# Nanobody design against Tautonia 4a-hydroxytetrahydrobiopterin dehydratase

Target, 4a-hydroxytetrahydrobiopterin dehydratase from Tautonia: MAKLRDDEIQARLASIRGWEHLGDMLVRTWQFASARRALEFVVQARGVSDRIGHYPEVVLGFRTVRIELNSRADGGLTEKDFELAAELNALPDDR

Starting nanobody, numbered sequentially along the chain: EVQLVESGGGLVQAGDSLRLSCTASGRLSSDYFMAWFRQAPGKEREFVSVIDLSSGDTDYADSVRGRFSISADSAKNTVYLQMNSLKPEDTAVYYCAVFNPRATLRGNLDAYLYHWGQGTQVTVSS

Co-folded model of the target and the binder:
């Protein structure tokens, strides 16, 4: 998978609302009303990750989920990072 | 690798109590979350309760709040679900789960975010 150029990254950030570009990562934190929803979100995110074949690092708080995406094996962010970010944004996240 | 074994299920009448146990192989990390989910016939597996082993914080599904209580005994590597005032709609296979708060979602590594137990059947007759 080819590393994206900086202009390609900036163009794609508009399609993934709520994510930040920090160094070699895309990062988003979801806040949930309950621990139930946080755990359900993580289980659903695994299903998405399995389907895409790309896997985030996760920091799970009691009512929060922080997802960190990277493709360090490819030398930087790739299309897979943006594809996974978009699919995670599509999951139910109960405001 | 953590392996989880649930026990304590059975057949009871409405209004009865049961206590489920979930014993982990090896030591549970103090920063893990331990949870119970359940699955009734023909339905999706649903959240029941969770405990944060480090803080002791808990949460419950609305359908069980006030009737069920989760607790942990770290000396025994065991988490419990005390189920009081059981109703026929509580009938399900109950699954224990462990969640590692900092991990990858990749399913074949020691840092795997969560694992399921094999389940224990609870049947509540009216």
């Amino acid at each position: 998978m080819a590393k994206l150029r900086d202009d390609e990254i900036q163009a794609r950030l508009a399609s993934i609302r709520g994510w930040e570009h920090l160094g070699d990562m895309l990062v988003r934190t979801w806040q949930f009303a309950s621990a139930r929803r946080a755990l359900e979100f993580v289980v659903q995110a695994r299903g998405v990750s399995d389907r895409i074949g790309h896997y985030p690092e996760v920091v799970l708080g009691f009512r929060t989920v922080r997802i960190e995406l990277n493709s360090r094996a490819d030398g930087g962010l790739t299309e897979k990072d943006f594809e996974l970010a978009a699919e995670l944004n599509a999951l139910p996240d109960d405001r | 690798e953590v392996q989880l074994v649930e026990s304590g299920g059975g057949l009871v009448q409405a209004g009865d109590s049961l206590r489920l146990s979930c014993t982990a192989s090896g030591r549970l990390s103090s920063d893990y979350f331990m949870a119970w989910f359940r699955q009734a016939p023909g339905k999706e597996r649903e959240f029941v309760s969770v405990i944060d082993l480090s803080s002791g914080d808990t949460d419950y599904a609305d359908s069980v709040r006030g009737r069920f209580s989760i607790s942990a005994d770290s000396a025994k590597n065991t988490v419990y679900l005390q189920m009081n005032s059981l109703k026929p709609e509580d009938t399900a296979v109950y699954y224990c789960a462990v969640f590692n708060p900092r991990a990858t979602l990749r399913g074949n590594l020691d840092a795997y975010l969560y694992h399921w137990g094999q389940g224990t059947q609870v049947t509540v007759s009216s």

None of these binders was made or assayed, so every structure and binding effect is a prediction.

## Round 1: Y to W at position 114

Where Y to W at position 114 was made, the binder's predicted affinity slipped. In CDR3, Y114 had rested against V42 and R46 on a target helix. The tryptophan met target L39 instead, and binder Y112 stopped packing against R46. The larger ring probably could not occupy the tyrosine's place.

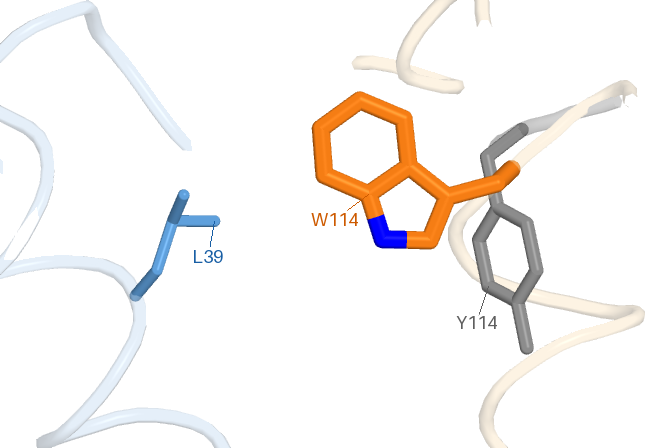
Y to W at position 114 near target L39, with the old binder overlaid on the new pose, the old side chain gray, the new one orange and the target blue. The close-ups each come from a single predicted structure, whose polar contacts are dashed; only those that persist from model to model count as bonds in the text.

## Round 2: L to F at position 113

The L to F form at position 113 was predicted to grip the target less tightly than the incumbent. Both side chains at this CDR3 position lay against target V42 and V58, between helix and strand. The unchanged contacts did not explain the loss, though a rigid ring may have fitted less well than leucine.

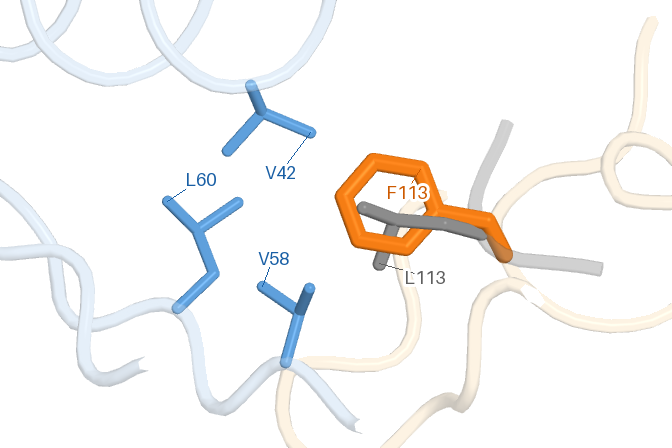
L to F at position 113, with target V42, V58 and L60.

## Round 3: A to G at position 103

Following A to G at position 103, the complex showed improved binding in the model, and the variant became the incumbent. This CDR3 residue kept its backbone hydrogen bond to the backbone of target V58. No new contact accounted for the gain, but glycine's flexibility may have eased the loop's approach to the strand.

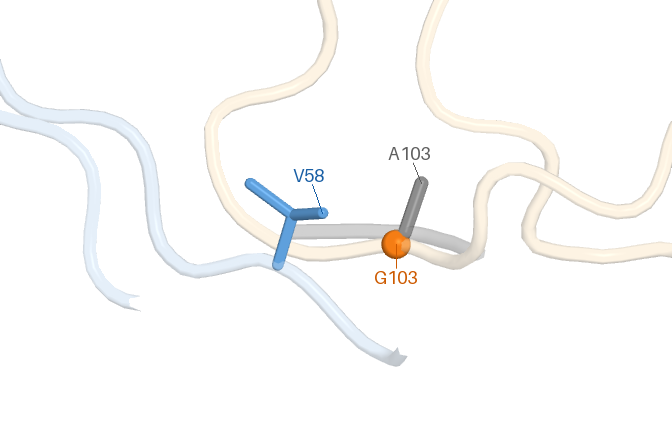
A to G at position 103, with target V58.

## Round 4: P to V at position 101

With P to V at position 101 in place, the binder was predicted to outbind the incumbent, and the replacement was carried forward alongside G103. Proline and valine each made a main-chain hydrogen bond with target L60. The contacts were unchanged, so the benefit may have come from freeing the CDR3 backbone of proline's ring.

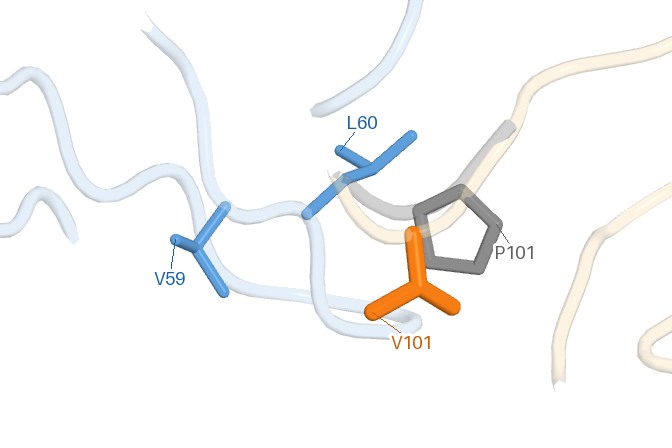
P to V at position 101, with target V59 and L60.

## Round 5: V to L at position 50

With V to L at position 50, the binder underperformed the incumbent in predicted binding. In CDR2, V50 had touched target L39 and F62. Leucine kept L39 but exchanged F62 for A35.

Binder F99 gained contact with target V43, while binder F47 lost target L39 and binder D59 lost its hydrogen bond to the target's A35 backbone. The extra bulk seemed to displace its neighbors.

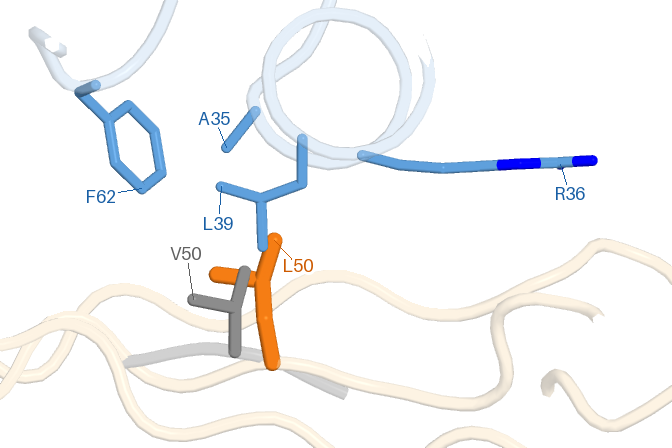
V to L at position 50, with target A35, R36, L39 and F62.

## Round 6: D to R at position 57

The predicted binding outcome for D to R at position 57 was a wash, and the incumbent stayed. Either CDR2 side chain leaned on target F62. Arginine also brought a positive charge close to target R63, and binder V50 lost touch with F62. The position apparently tolerated a charge reversal.

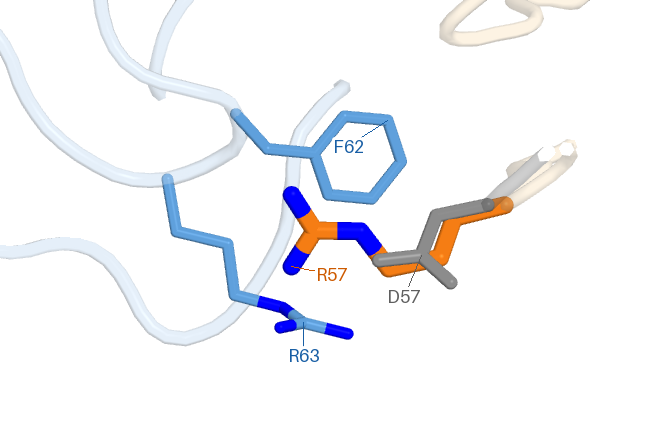
D to R at position 57, with target F62 and R63.

## Round 7: Y to R at position 114

Where Y to R at position 114 was made, predicted affinity fell sharply. The incumbent's tyrosine lay against target V42, whereas arginine found no stable partner.

Binder Y112 let go of target R46, and binder D59 lost its hydrogen bond to the target's R36 backbone. A new hydrogen bond from the binder's T104 backbone to target E57 did not compensate. A flexible, charged chain was probably poor cover for a hydrophobic patch.

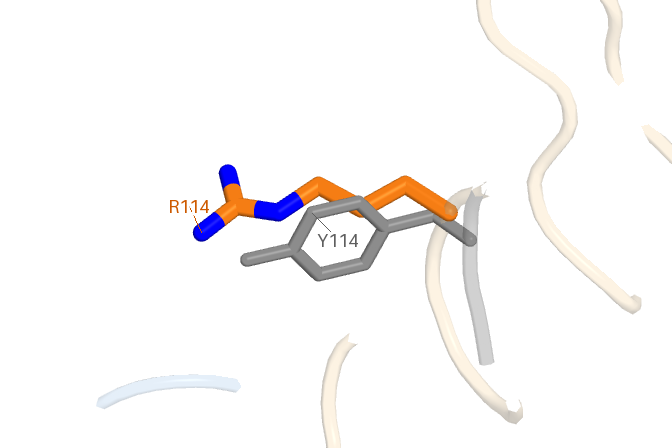
Y to R at position 114, with the old binder overlaid on the new pose and no target residue near enough to draw.

## Round 8: V to M at position 50

The V to M form at position 50 had a weaker predicted grip than the incumbent. Methionine held target F62 but traded L39 for A35.

Binder D57 and T58 gained polar contacts with target R63, and binder D59 reached target S34. However, binder D59 and Y112 lost their hydrogen bonds to target R36 and R46, respectively, and binder F99 left target L60. Like leucine, methionine seemed too long to sit against both L39 and F62.

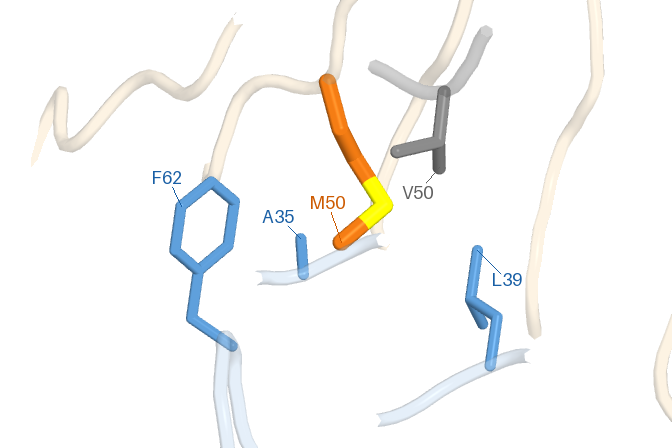
V to M at position 50, with target A35, L39 and F62.

## Round 9: V to S at position 101

Following V to S at position 101, modelled binding was essentially unchanged, so valine was retained. The backbone bond to target L60 persisted, and binder F99 picked up target V42 and V43. That a small polar residue did as well as valine suggested that the earlier gain came from removing proline.

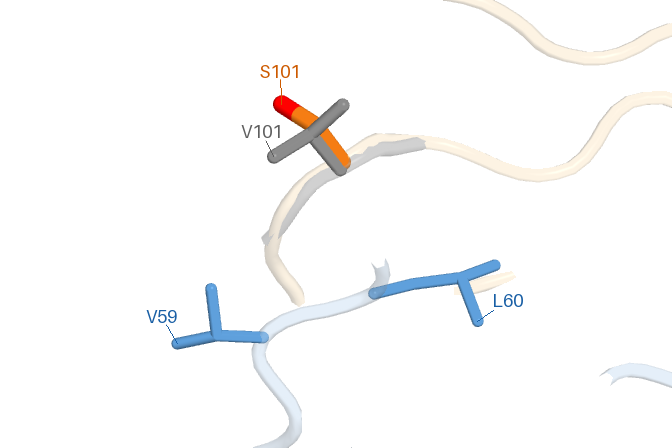
V to S at position 101, with target V59 and L60.

## Round 10: F to T at position 99

With F to T at position 99, the binder was predicted to fall far short of the incumbent. The CDR3 phenylalanine had packed against target L39 and L60, which threonine only grazed.

Binder L113 also lost target V58, and binder Y112 lost target R46. Binder D57 gained a salt bridge to target R63 and binder L105 a backbone hydrogen bond to R46, but threonine probably left too large a gap in the hydrophobic core.

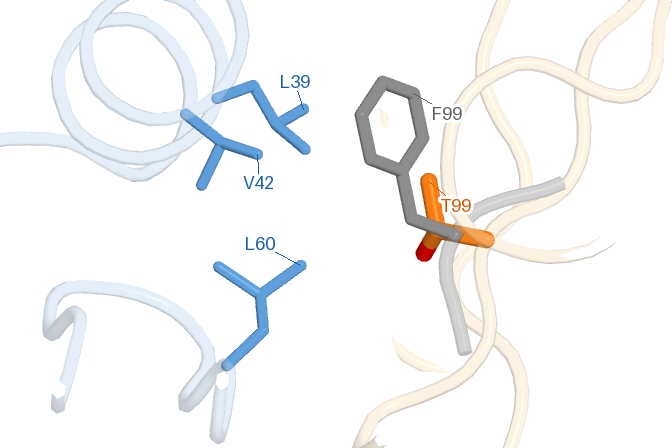
F to T at position 99, with target L39, V42 and L60.

## Round 11: Y to K at position 114

With Y to K at position 114 in place, the binder greatly underperformed the incumbent in the prediction. Lysine gave up the contact with target V42 and formed no lasting substitute.

Binder F99 lost target L60, and binder R106 and L109 replaced Y112 as partners of target R46, while binder D59 met target F62. As with arginine, losing the ring probably unsettled the interface.

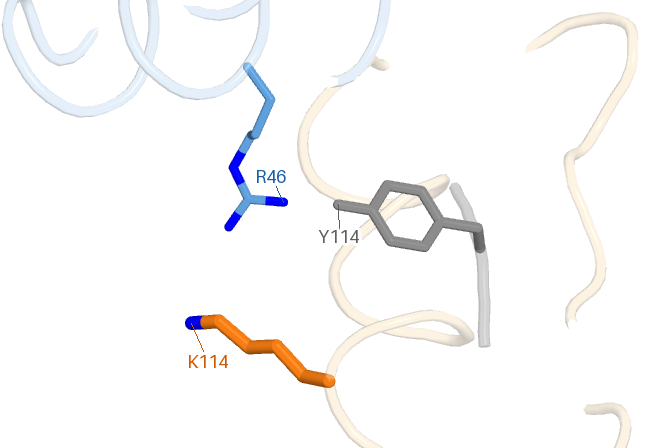
Y to K at position 114 near target R46, with the old binder overlaid on the new pose.

## Round 12: Y to S at position 114

Against the incumbent, the computed binding outcome for Y to S at position 114 was a large loss. Serine had no steady contact with the target, and nothing changed elsewhere. Every replacement here had lost target V42, which pointed to tyrosine's fit against the helix as more important than charge.

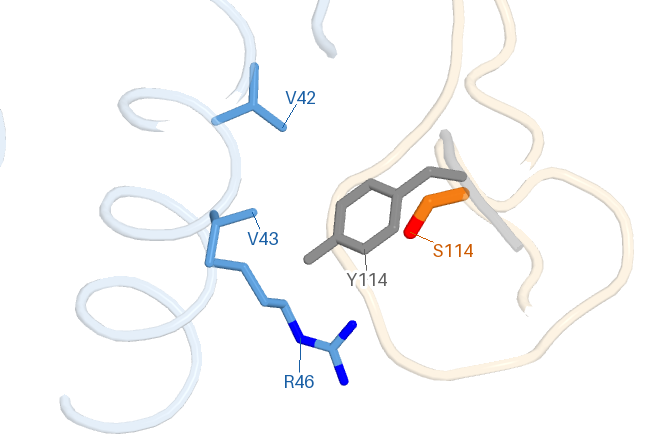
Y to S at position 114, with target V42, V43 and R46.

## Round 13: D to F at position 59

Where D to F at position 59 was made, predicted affinity dropped steeply. In CDR2, D59 had hydrogen-bonded to the backbone of target A35 and R36, near the start of the helix, where exposed amides suit a carboxylate. Phenylalanine could not make those bonds, but the variant could not be placed reliably on the target, so this explanation remained tentative.

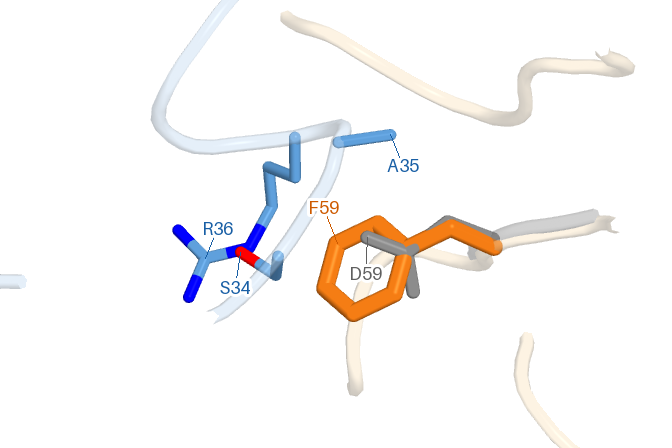
D to F at position 59, with the variant overlaid on the earlier design's pose beside target S34, A35 and R36.

## Round 14: L to Y at position 105

The L to Y form at position 105 was predicted to grip about as tightly as the incumbent and was not adopted. The CDR3 leucine had nestled among target A45, R46, P56 and V58. Tyrosine kept that packing, added Y55 and V42, and hydrogen-bonded to the V42 backbone, but lost the main-chain bond to P56.

Binder R102 formed a salt bridge with target E57 and binder F99 reached V42, while binder Y112 lost target R46. Gains and losses apparently cancelled.

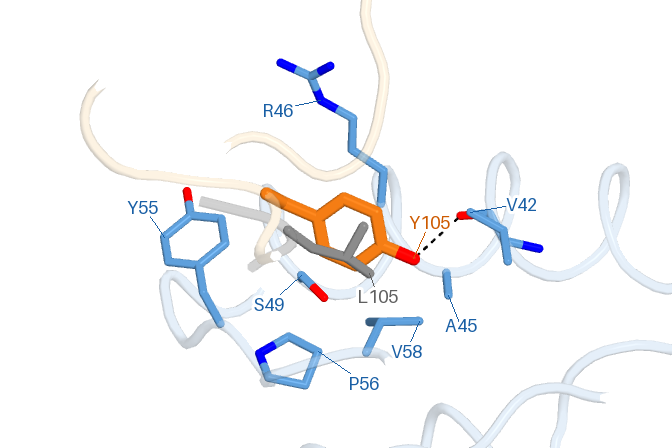
L to Y at position 105, with target V42, A45, R46, Y55, P56 and V58.

## Round 15: F to I at position 33

Following F to I at position 33, the complex showed impaired binding in the model. In CDR1, F33 had spanned target L60, G61 and F62. Isoleucine missed G61, although binder L105 gained a backbone hydrogen bond to target R46. A flat ring probably covered this glycine-containing turn better than a branched chain.

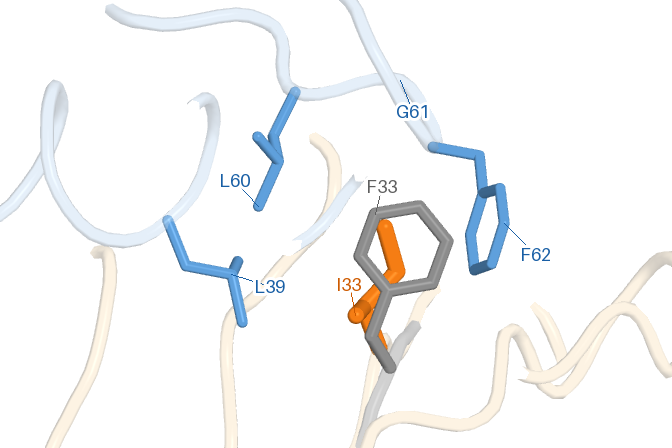
F to I at position 33, with target L39, L60, G61 and F62.

## Round 16: Y to S at position 112

With Y to S at position 112 in place, the binder was predicted to outbind the incumbent and took its place. The CDR3 tyrosine had packed against and hydrogen-bonded to target R46, which serine hardly reached.

The backbones of binder L105 and Y114 now hydrogen-bonded to R46, and Y114 also packed against target V43. Removing the ring may have let R46 settle against the loop's main chain.

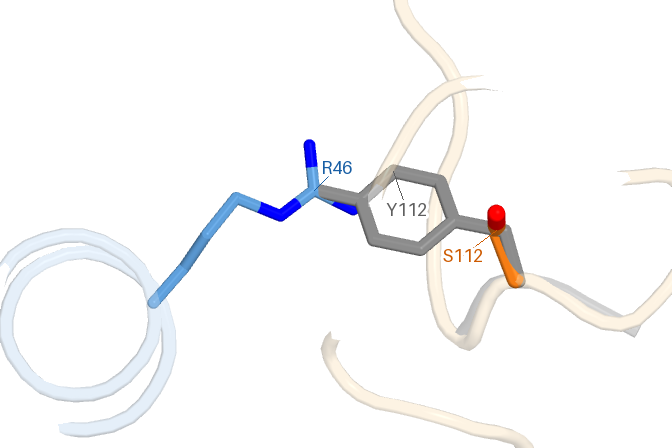
Y to S at position 112, with target R46.

## The final design

The best design combined A to G at position 103, P to V at position 101 and Y to S at position 112. It was predicted to bind far better than the starting nanobody, with a confidently modelled interface.

Final sequence: EVQLVESGGGLVQAGDSLRLSCTASGRLSSDYFMAWFRQAPGKEREFVSVIDLSSGDTDYADSVRGRFSISADSAKNTVYLQMNSLKPEDTAVYYCAVFNVRGTLRGNLDASLYHWGQGTQVTVSS

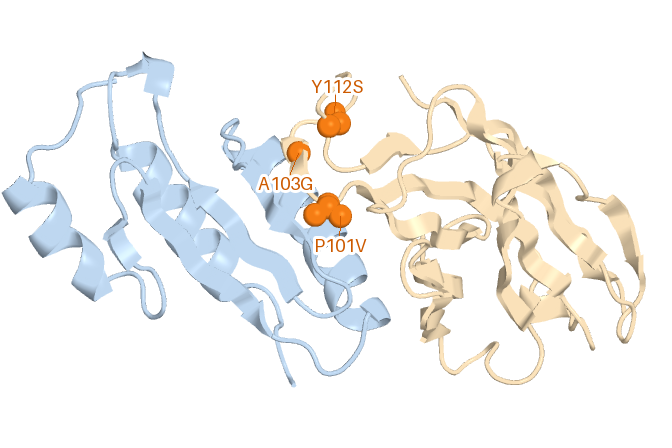
The final complex, with the target pale blue, the binder pale orange and the side chains that differ from the start as orange spheres.

## What the target wanted from a binder

The predictions favored close hydrophobic cover of target L39, V42, V58, L60 and F62. On the binder, this meant phenylalanine at 33 and 99, tyrosine at 114, leucine at 113 and a compact valine at 50. Position 105 accepted leucine or tyrosine.

They also favored aspartate at binder position 59, facing the backbone of target A35 and R36. Along the target strand, CDR3 bonded through its main chain and did best with glycine at 103 and valine or serine at 101. Serine was preferred to tyrosine at 112, while 57 tolerated either charge.

The predictions argued against enlarging binder positions 50 or 113, removing the rings at 33 or 99, putting phenylalanine at 59, and exchanging Y114 for a larger, smaller or positively charged residue.